# Redesigning a minibinder against a jellyfish thioesterase-domain protein

The binder covers a largely helical face of its target, a thioesterase domain-containing protein from Clytia hemisphaerica. Nonpolar side chains line the middle of this surface, with polar and charged groups around the rim.

Target sequence: MAASRYLAAAQKAIKQVANHPTLKNYNTTILSPLKVVGATDEGVIKFNWKVEEKHLTPAGRLHGGLTAGIIDLTHGIAVSDCTQTATTLELNINYMRYVPNNELLDIESRVAKQGSRIAFLETTIMDSKGRIIATGKQTAMLVDVSKAYEFSQEVLSGA

Starting binder, 65 residues: GDDDEDERARRVFLRILFQLAVEYLFQNGGRRATFTFDDADGDEITLDARELERYVRARLAERPR

The predicted pose of the binder on its target:
């Protein structure tokens, strides 16, 4: 089966933003190990994510905050369209297994339900042995991108 | 089939592109900021926020082959 040119282009865009010379933020940190794998007929978007030493707590396990960030970011991708972005109202995460260094995580994210102003999102994360390490559910408010853009513009220009 | 799989991948690309570009444009500020990426054919494309919206909207409106 030939690799999709669209997934290759998506991966290149992810790497471009993650490695951007001047754009450094929380999301670029999460993007750096992120790889897009594909999507199912049911609308599940599949990624993998490589755990590196810098992602660990002092106890040597994947930081739970990074797990939350991975879920939030992949939910943002799953719900994206050309008119709206998502703002978190609730993010609930069940942590089921500690994750060591060098683990390759499999991430499956989907829109469970999307209304005009609210979306419900779900993610399952598994380790390389197929064991579930975490699940996440999110309620997000959908915000018109033009409104969100104008707010960011005011904050940046006012600095 | 293969066409269905290709269409799913195309929509994933557009969703990822939109999310990345919106975040980039918000953080690099201003209506005049641009985002540069390679499309699926390998062509380098540079868009501002309005061009990005048109680019994604037009491609999401396209019918599968």
């Amino acid at each position: 089966m030939a690799a999709s040119r669209y997934l290759a282009a998506a991966q290149k865009a992810i790497k471009q933003v993650a490695n951007h010379p001047t754009l450094k933020n929380y999301n670029t940190t999460i993007l750096s190990p992120l790889k897009v794998v594909g999507a199912t007929d049911e609308g599940v978007i599949k990624f993998n994510w490589k755990v590196e030493e810098k992602h660990l707590t002092p106890a040597g396990r994947l930081h739970g905050g990074l797990t939350a960030g991975i879920i939030d970011l992949t939910h943002g991708i799953a719900v994206s369209d050309c008119t709206q972005t998502a703002t978190t109202l609730e993010l609930n995460i069940n942590y089921m297994r500690y994750v060591p260094n060098n683990e390759l995580l499999d991430i499956e994210s989907r829109v469970a339900k999307q209304g005009s102003r609210i979306a419900f999102l779900e993610t399952t994360i598994m380790d390389s042995k197929g064991r579930i390490i975490a699940t996440g559910k999110q309620t997000a408010m959908l915000v018109d991108v033009s409104k969100a853009y104008e707010f960011s513009q005011e904050v940046l220009s006012g600095a | 089939g293969d066409d269905d799989e290709d269409e799913r991948a195309r929509r994933v690309f557009l969703r990822i592109l939109f999310q990345l570009a919106v975040e980039y444009l918000f953080q690099n500020g201003g209506r005049r900021a641009t985002f540069t990426f390679d499309d699926a054919d390998g062509d380098e494309i540079t868009l501002d926020a309005r061009e990005l919206e048109r680019y994604v909207r037009a491609r999401l409106a396209e019918r599968p082959r």

The binder's first helix lies across the target's A10, I14, V17 and I77, while a binder strand runs beside the target's K12 and Q16. All structures and binding changes described here are computed predictions, not experimental observations. Each step makes changes to the parent sequence, the best binder so far, and is compared with it.

## Step 1: Q19Y/A49F

Binder Q19, in the first helix, rests against target G76 and I77; A49, in the second helix, has no lasting contact. The pair is predicted to stabilize the complex and is carried forward. Y19 additionally reaches target L73, and F49 meets target V145, S146 and Y149. Both rings probably bury more nonpolar surface, though their contributions cannot be separated.

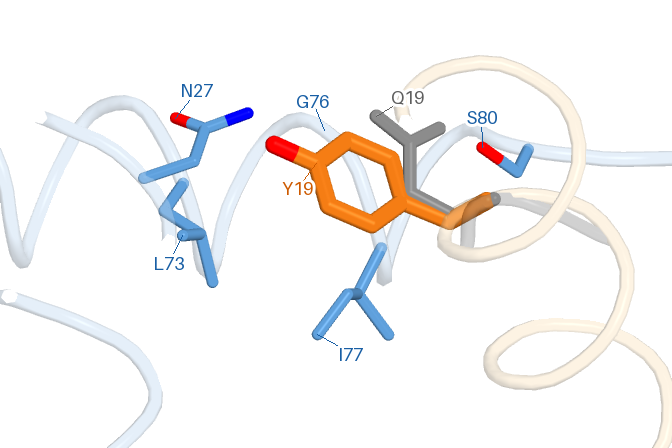
Q19Y near target L73, G76 and I77, with the old side chain gray, the new one orange and target residues blue. Dashes in these pictures mark polar contacts in a single prediction; a bond that most other predictions lack is treated as absent in the text.

## Step 2: Q27A/N28Q

Binder Q27, at the end of the first helix, hydrogen-bonds to target N25, and N28 in the following loop grazes target L23. These changes are also predicted to stabilize the complex, and both are kept. A27 only brushes target L23, and Q28 has no persistent partner. The contacts do not explain the gain, although alanine's preference for helices may contribute.

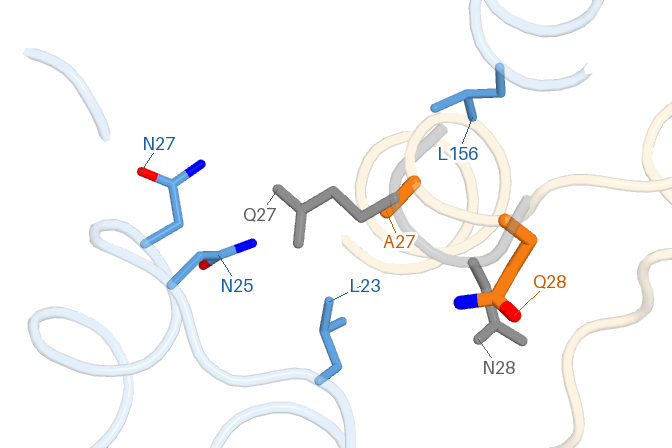
Q27A/N28Q with target L23, N25 and N27.

## Step 3: F26N/G29S

Binder F26 lies against target A148 and Y149, while loop residue G29 skims target Q153 and L156. The replacements are predicted to destabilize the complex and are discarded. N26 makes only glancing contacts, and S29 adds nothing new. Lost aromatic packing is a likely cause, but the loop may also need glycine's flexibility.

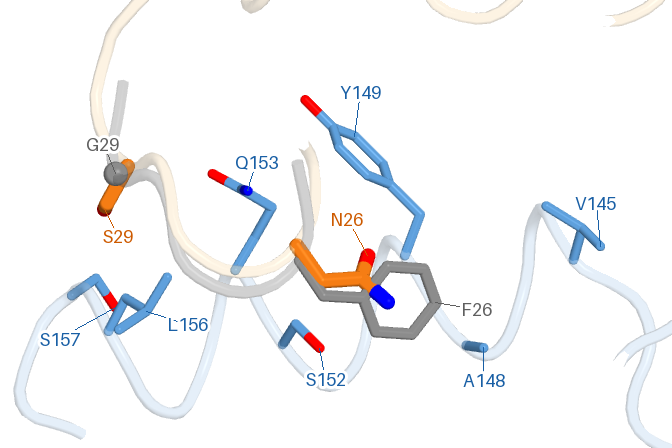
F26N/G29S with target A148, Y149, Q153 and L156.

## Step 4: R15Y/Q28V

Binder R15 hydrogen-bonds to the backbone of target S80, and Q28 has no regular side-chain partner. Predicted stability is essentially unchanged, so the parent sequence stays. Y15 lies against target A78, S80 and D81, while V28 remains unengaged. The ring's packing may make up for the lost hydrogen bond.

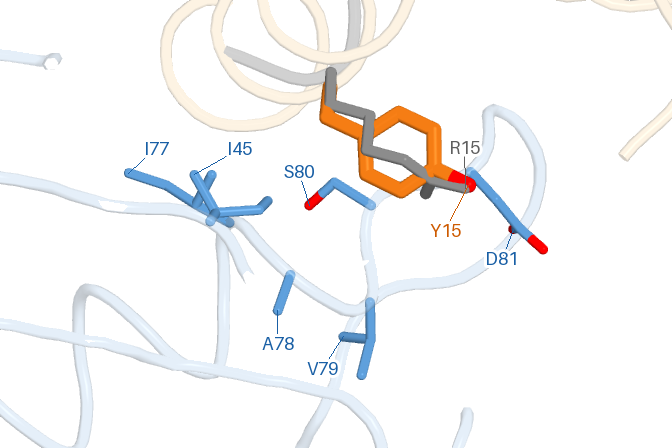
R15Y with target A78, S80 and D81.

## Step 5: V12K/D39P

Binder V12 sits against target I45, and D39, in the binder's strand, grazes target A9. This pair is predicted to destabilize the complex severely and is dropped. The binder cannot be placed reliably, so its new contacts are unknown. Lysine may bring a charge into a nonpolar site, and proline, lacking a backbone NH, may distort the strand.

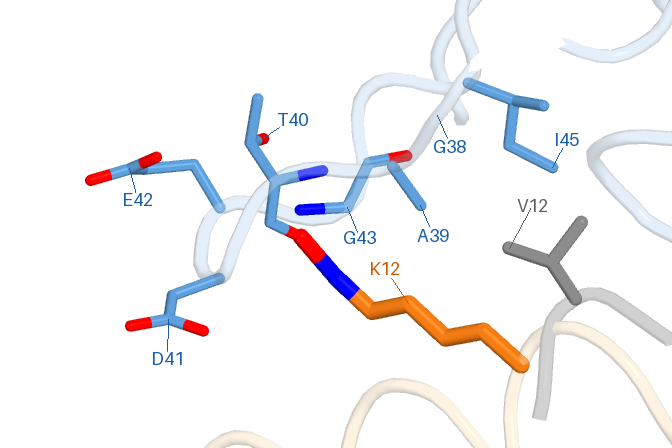
V12K with target A39, T40 and I45.

## Step 6: V22W/G29N

Binder V22 contacts target V145, and G29 lies lightly against target Q153 and L156. Changing both is predicted to destabilize the complex, and neither is kept. W22 hydrogen-bonds to target T85 and reaches A148 and Y149, while N29 loses its hold. However, binder E23 and Y24 lose hydrogen bonds to target N27 and H20, respectively. The bulky ring may displace the helix, or removing G29 may be costly, as it may have been in step 3.

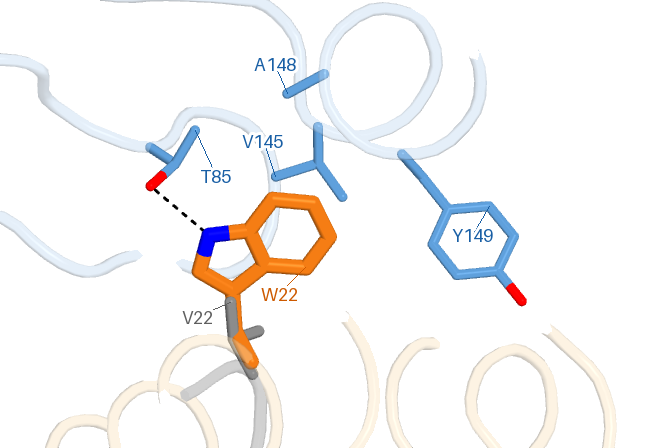
V22W with target T85, V145, A148 and Y149.

## Step 7: I16Y/F49L

Binder I16 nestles among target A10, I14, V36 and I77, and F49 spans target V145, S146 and Y149. The changes are predicted to destabilize the complex greatly, leaving the parent sequence in place. Y16 has the same neighbors but may crowd them or bury its hydroxyl. L49 retains only target V145, so lost aromatic packing could also contribute.

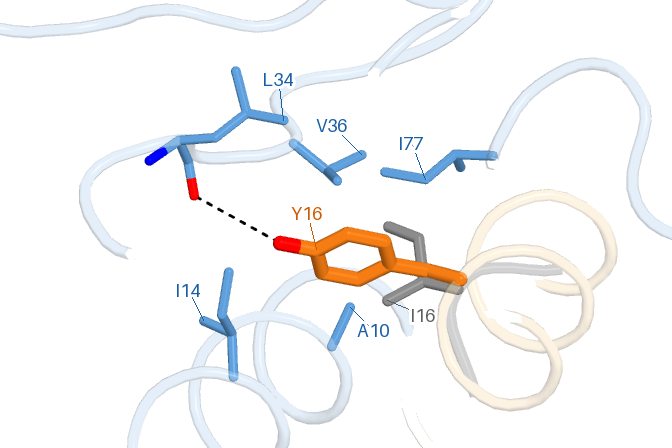
I16Y with target A10, I14, V36 and I77.

## Step 8: R8A/R10L

Binder R8 forms a salt bridge with target D41, hydrogen-bonds to the backbone of A39 and touches T40; binder R10 leans on target Y6. The pair is predicted to destabilize the complex and is set aside. A8 touches target A39 and T40 without polar bonds, and L10 still meets target Y6. Either the lost bonds or leucine in a probably exposed position could be responsible.

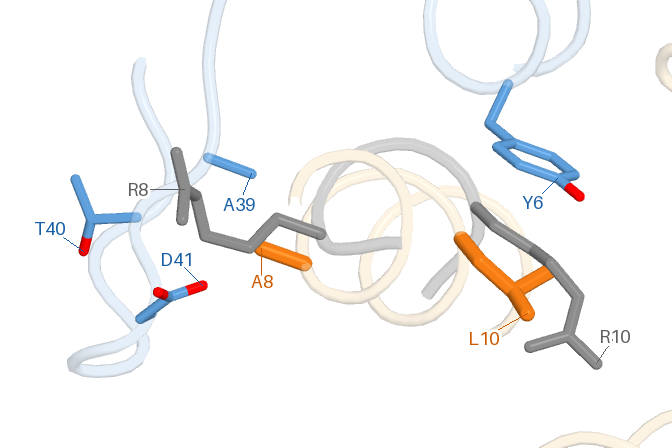
R8A/R10L with target Y6, A39, T40 and D41.

## Step 9: E23S/D39V

Binder E23 hydrogen-bonds to target N27, while D39 has only a slight contact with target A9. Together the changes are predicted to destabilize the complex sharply, and they are discarded. S23 seems too short to keep the bond, and V39 still just grazes target A9. As in step 5, losing D39 accompanies a large penalty, so it may support the binder's own structure.

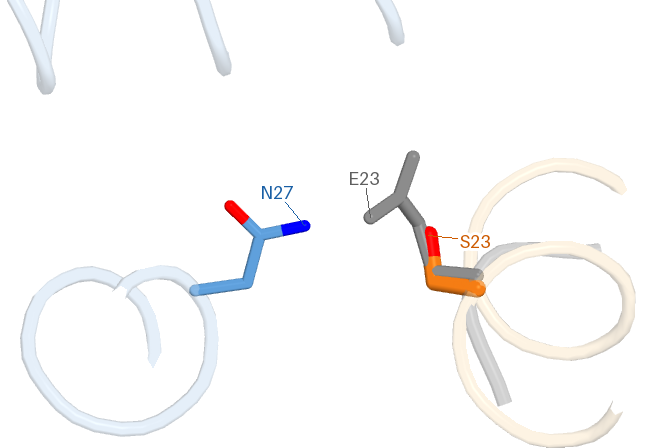
E23S with target N27.

## Step 10: Y19Q/E53Q

Binder Y19 covers target L73, G76 and I77, while E53, in the second helix, brushes target C82 and S146. The complex is predicted to be about as stable as before, and the parent sequence stands. Q19 gives up target L73, but Q53 hydrogen-bonds to target S146 and the backbone of C82. A loss and a gain may be canceling.

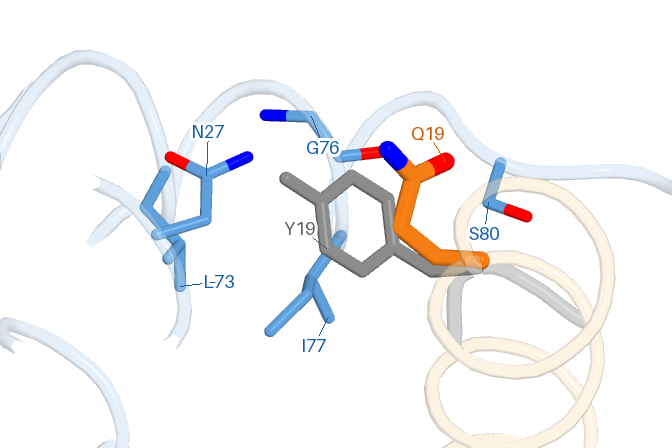
Y19Q with target L73, G76 and I77.

## Step 11: Y19Q/A27Q

Binder Y19 again starts against target L73, G76 and I77, and A27 skims target L23. This double reversion is predicted to destabilize the complex and is not retained. Q27 recovers its hydrogen bond to target N25, while Q19 loses target L73. The bond apparently cannot repay the lost packing, or glutamine at 27 carries its own cost.

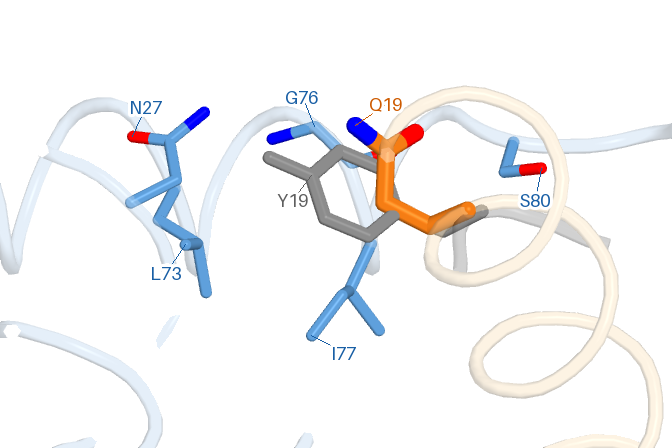
Y19Q beside target L73, G76 and I77.

## Step 12: L20F/D38L

Binder L20 fits among target A13, I14, V17 and L31, and strand residue D38 forms a salt bridge with target K12. The pair is predicted to destabilize the complex strongly and is dropped. F20 leaves target A13 and reaches L73 and I77, while binder E23 loses its bond to target N27, suggesting that the ring shifts the helix. L38 offers the target's lysine no polar partner.

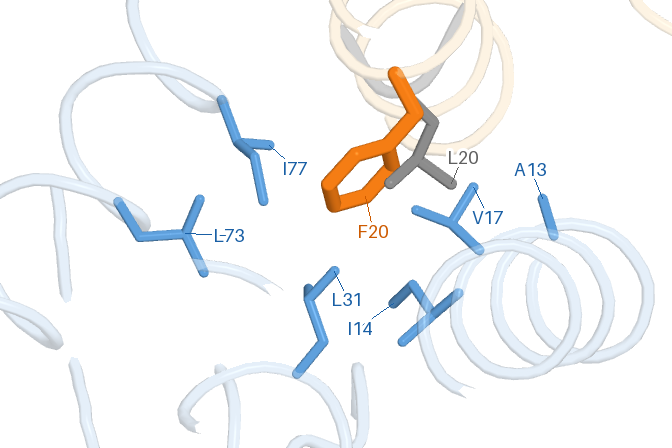
L20F with target A13, I14, V17, L31, L73 and I77.

## Step 13: L20V/E53Q

Binder L20 contacts target A13, I14, V17 and L31; E53 just reaches target C82 and S146. These changes are predicted to stabilize the complex and enter the parent sequence. V20 keeps all of leucine's neighbors with less bulk. Q53 again hydrogen-bonds to target S146 and the C82 backbone, whose carbonyl can accept a bond from an amide but not a carboxylate. Binder R15 also sits closer against target S80. Either change could supply the gain.

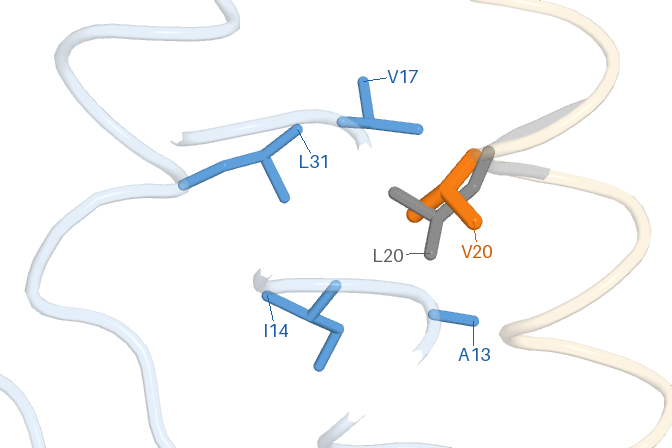
L20V with target A13, I14, V17 and L31.

## Step 14: I16V/D38T

Binder I16 touches target A10, I14, V36 and I77, and D38 pairs with target K12. Predicted stability hardly moves, and the parent sequence is retained. V16 keeps only target A10 and I14, while T38 hydrogen-bonds to target K12. Set beside step 7, this suggests that position 16 tolerates shrinking more readily than enlargement.

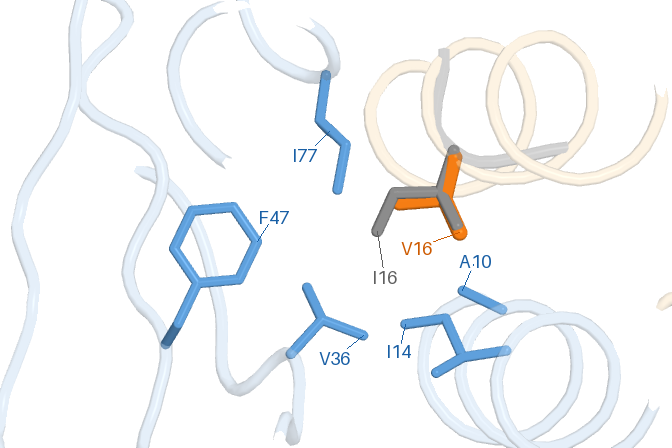
I16V with target A10, I14, V36 and I77.

## Step 15: D4A/R8A

Binder D4 has no consistent partner; R8 hydrogen-bonds to the backbone of target A39 and touches T40 and D41. The changes are predicted to leave stability much the same and are not adopted. A4 now meets target D41, and A8 lies against target A39 and T40. These small contacts may offset the lost bond, or the bond may contribute little.

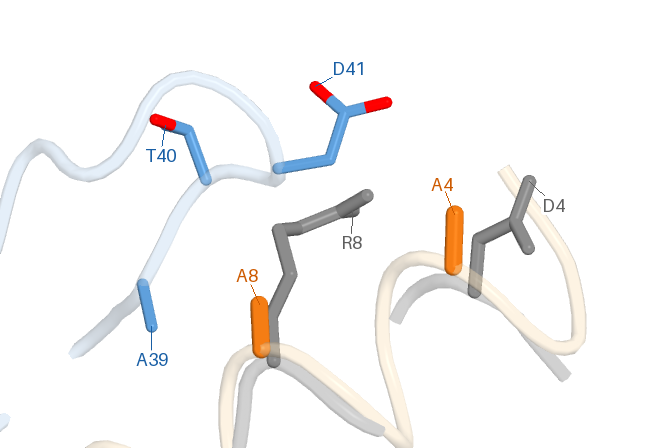
D4A/R8A with target A39, T40 and D41.

## Step 16: R8A/D38T

Binder R8 bonds to the backbone of target A39, and D38 makes its salt bridge to target K12. No appreciable change in stability is predicted, so the parent sequence holds. A8 keeps target A39 and T40, while T38 only grazes target A9 and K12. Both polar interactions appear dispensable. That points toward R10L in step 8 and L20F in step 12, although those steps had a different parent sequence, and leucine at 38 may be worse than threonine.

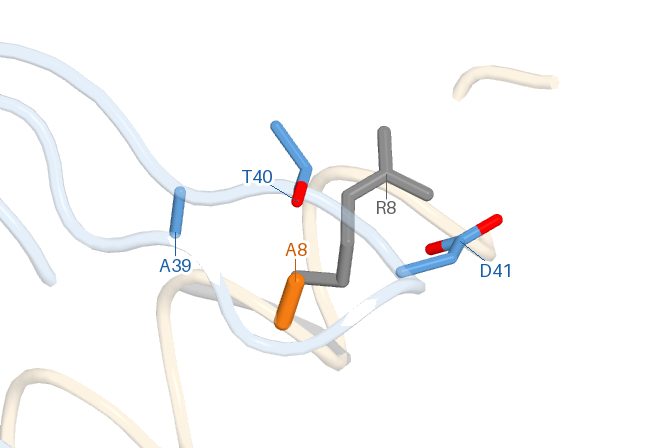
R8A with target A39, T40 and D41.

## Step 17: G30S/Q53A

Binder G30, in the loop, brushes target Y149 and Q153, while Q53 hydrogen-bonds to target C82 and S146. The pair is predicted to be roughly neutral for stability and is not kept. A53 loses those bonds, but S30 makes backbone hydrogen bonds with target Y149 and Q153, and binder R31 gains a salt bridge to target E150. Gains in the loop may balance the loss at 53.

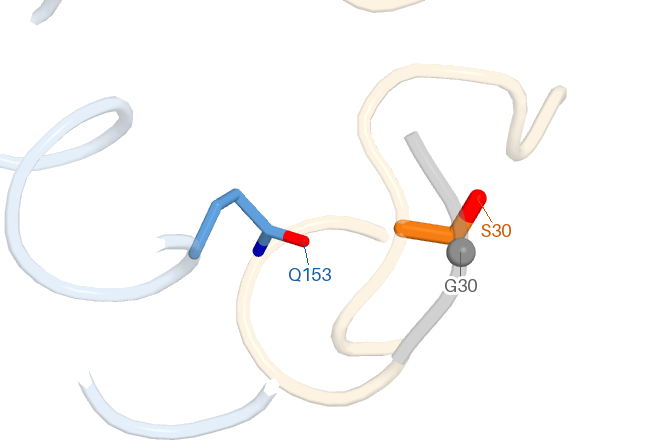
G30S with target Q153.

## The resulting binder

The best design is that of step 13, carrying Q19Y/L20V/Q27A/N28Q/A49F/E53Q. Relative to the starting binder, these changes are predicted to stabilize the complex greatly, and the interface is modeled with confidence.

Final binder: GDDDEDERARRVFLRILFYVAVEYLFAQGGRRATFTFDDADGDEITLDFRELQRYVRARLAERPR

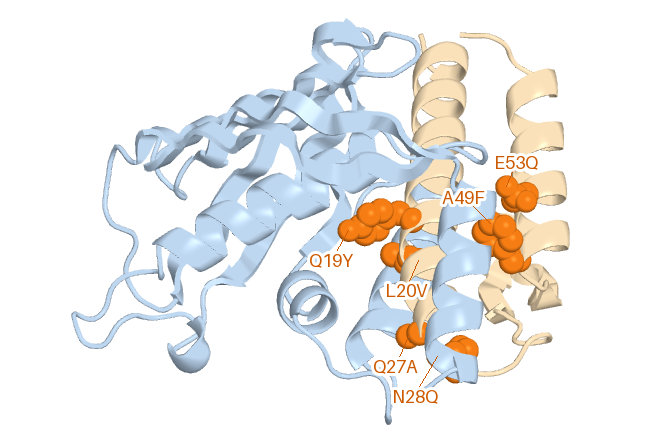
The whole final complex, with the target pale blue, the binder pale orange and side chains that differ from the start as orange spheres.

## What this target wants from a binder

Because every change came in a pair, these preferences are inferences. The predictions favor compact aliphatic side chains along the binder's first helix: valine at 12 against target I45, isoleucine or valine at 16 against target A10 and I14, and valine at 20 against target V17 and L31. They favor aromatic rings at binder 19, over target L73 and I77, and at binder 26 and 49, around target Y149.

At the rim, the favored design has glutamine at binder 53 bonding to target C82 and S146, glutamate at 23 bonding to target N27, and alanine at 27. Binder positions 8, 15 and 38 appear more forgiving, accepting alanine, tyrosine and threonine, respectively.

The predictions argue against large rings at binder 16, 20 and 22, a charge at 12, and leucine at 10 or 38. Binder G29 and D39 are also best left alone: although their contacts are slight, every step that replaces either is predicted to destabilize the complex.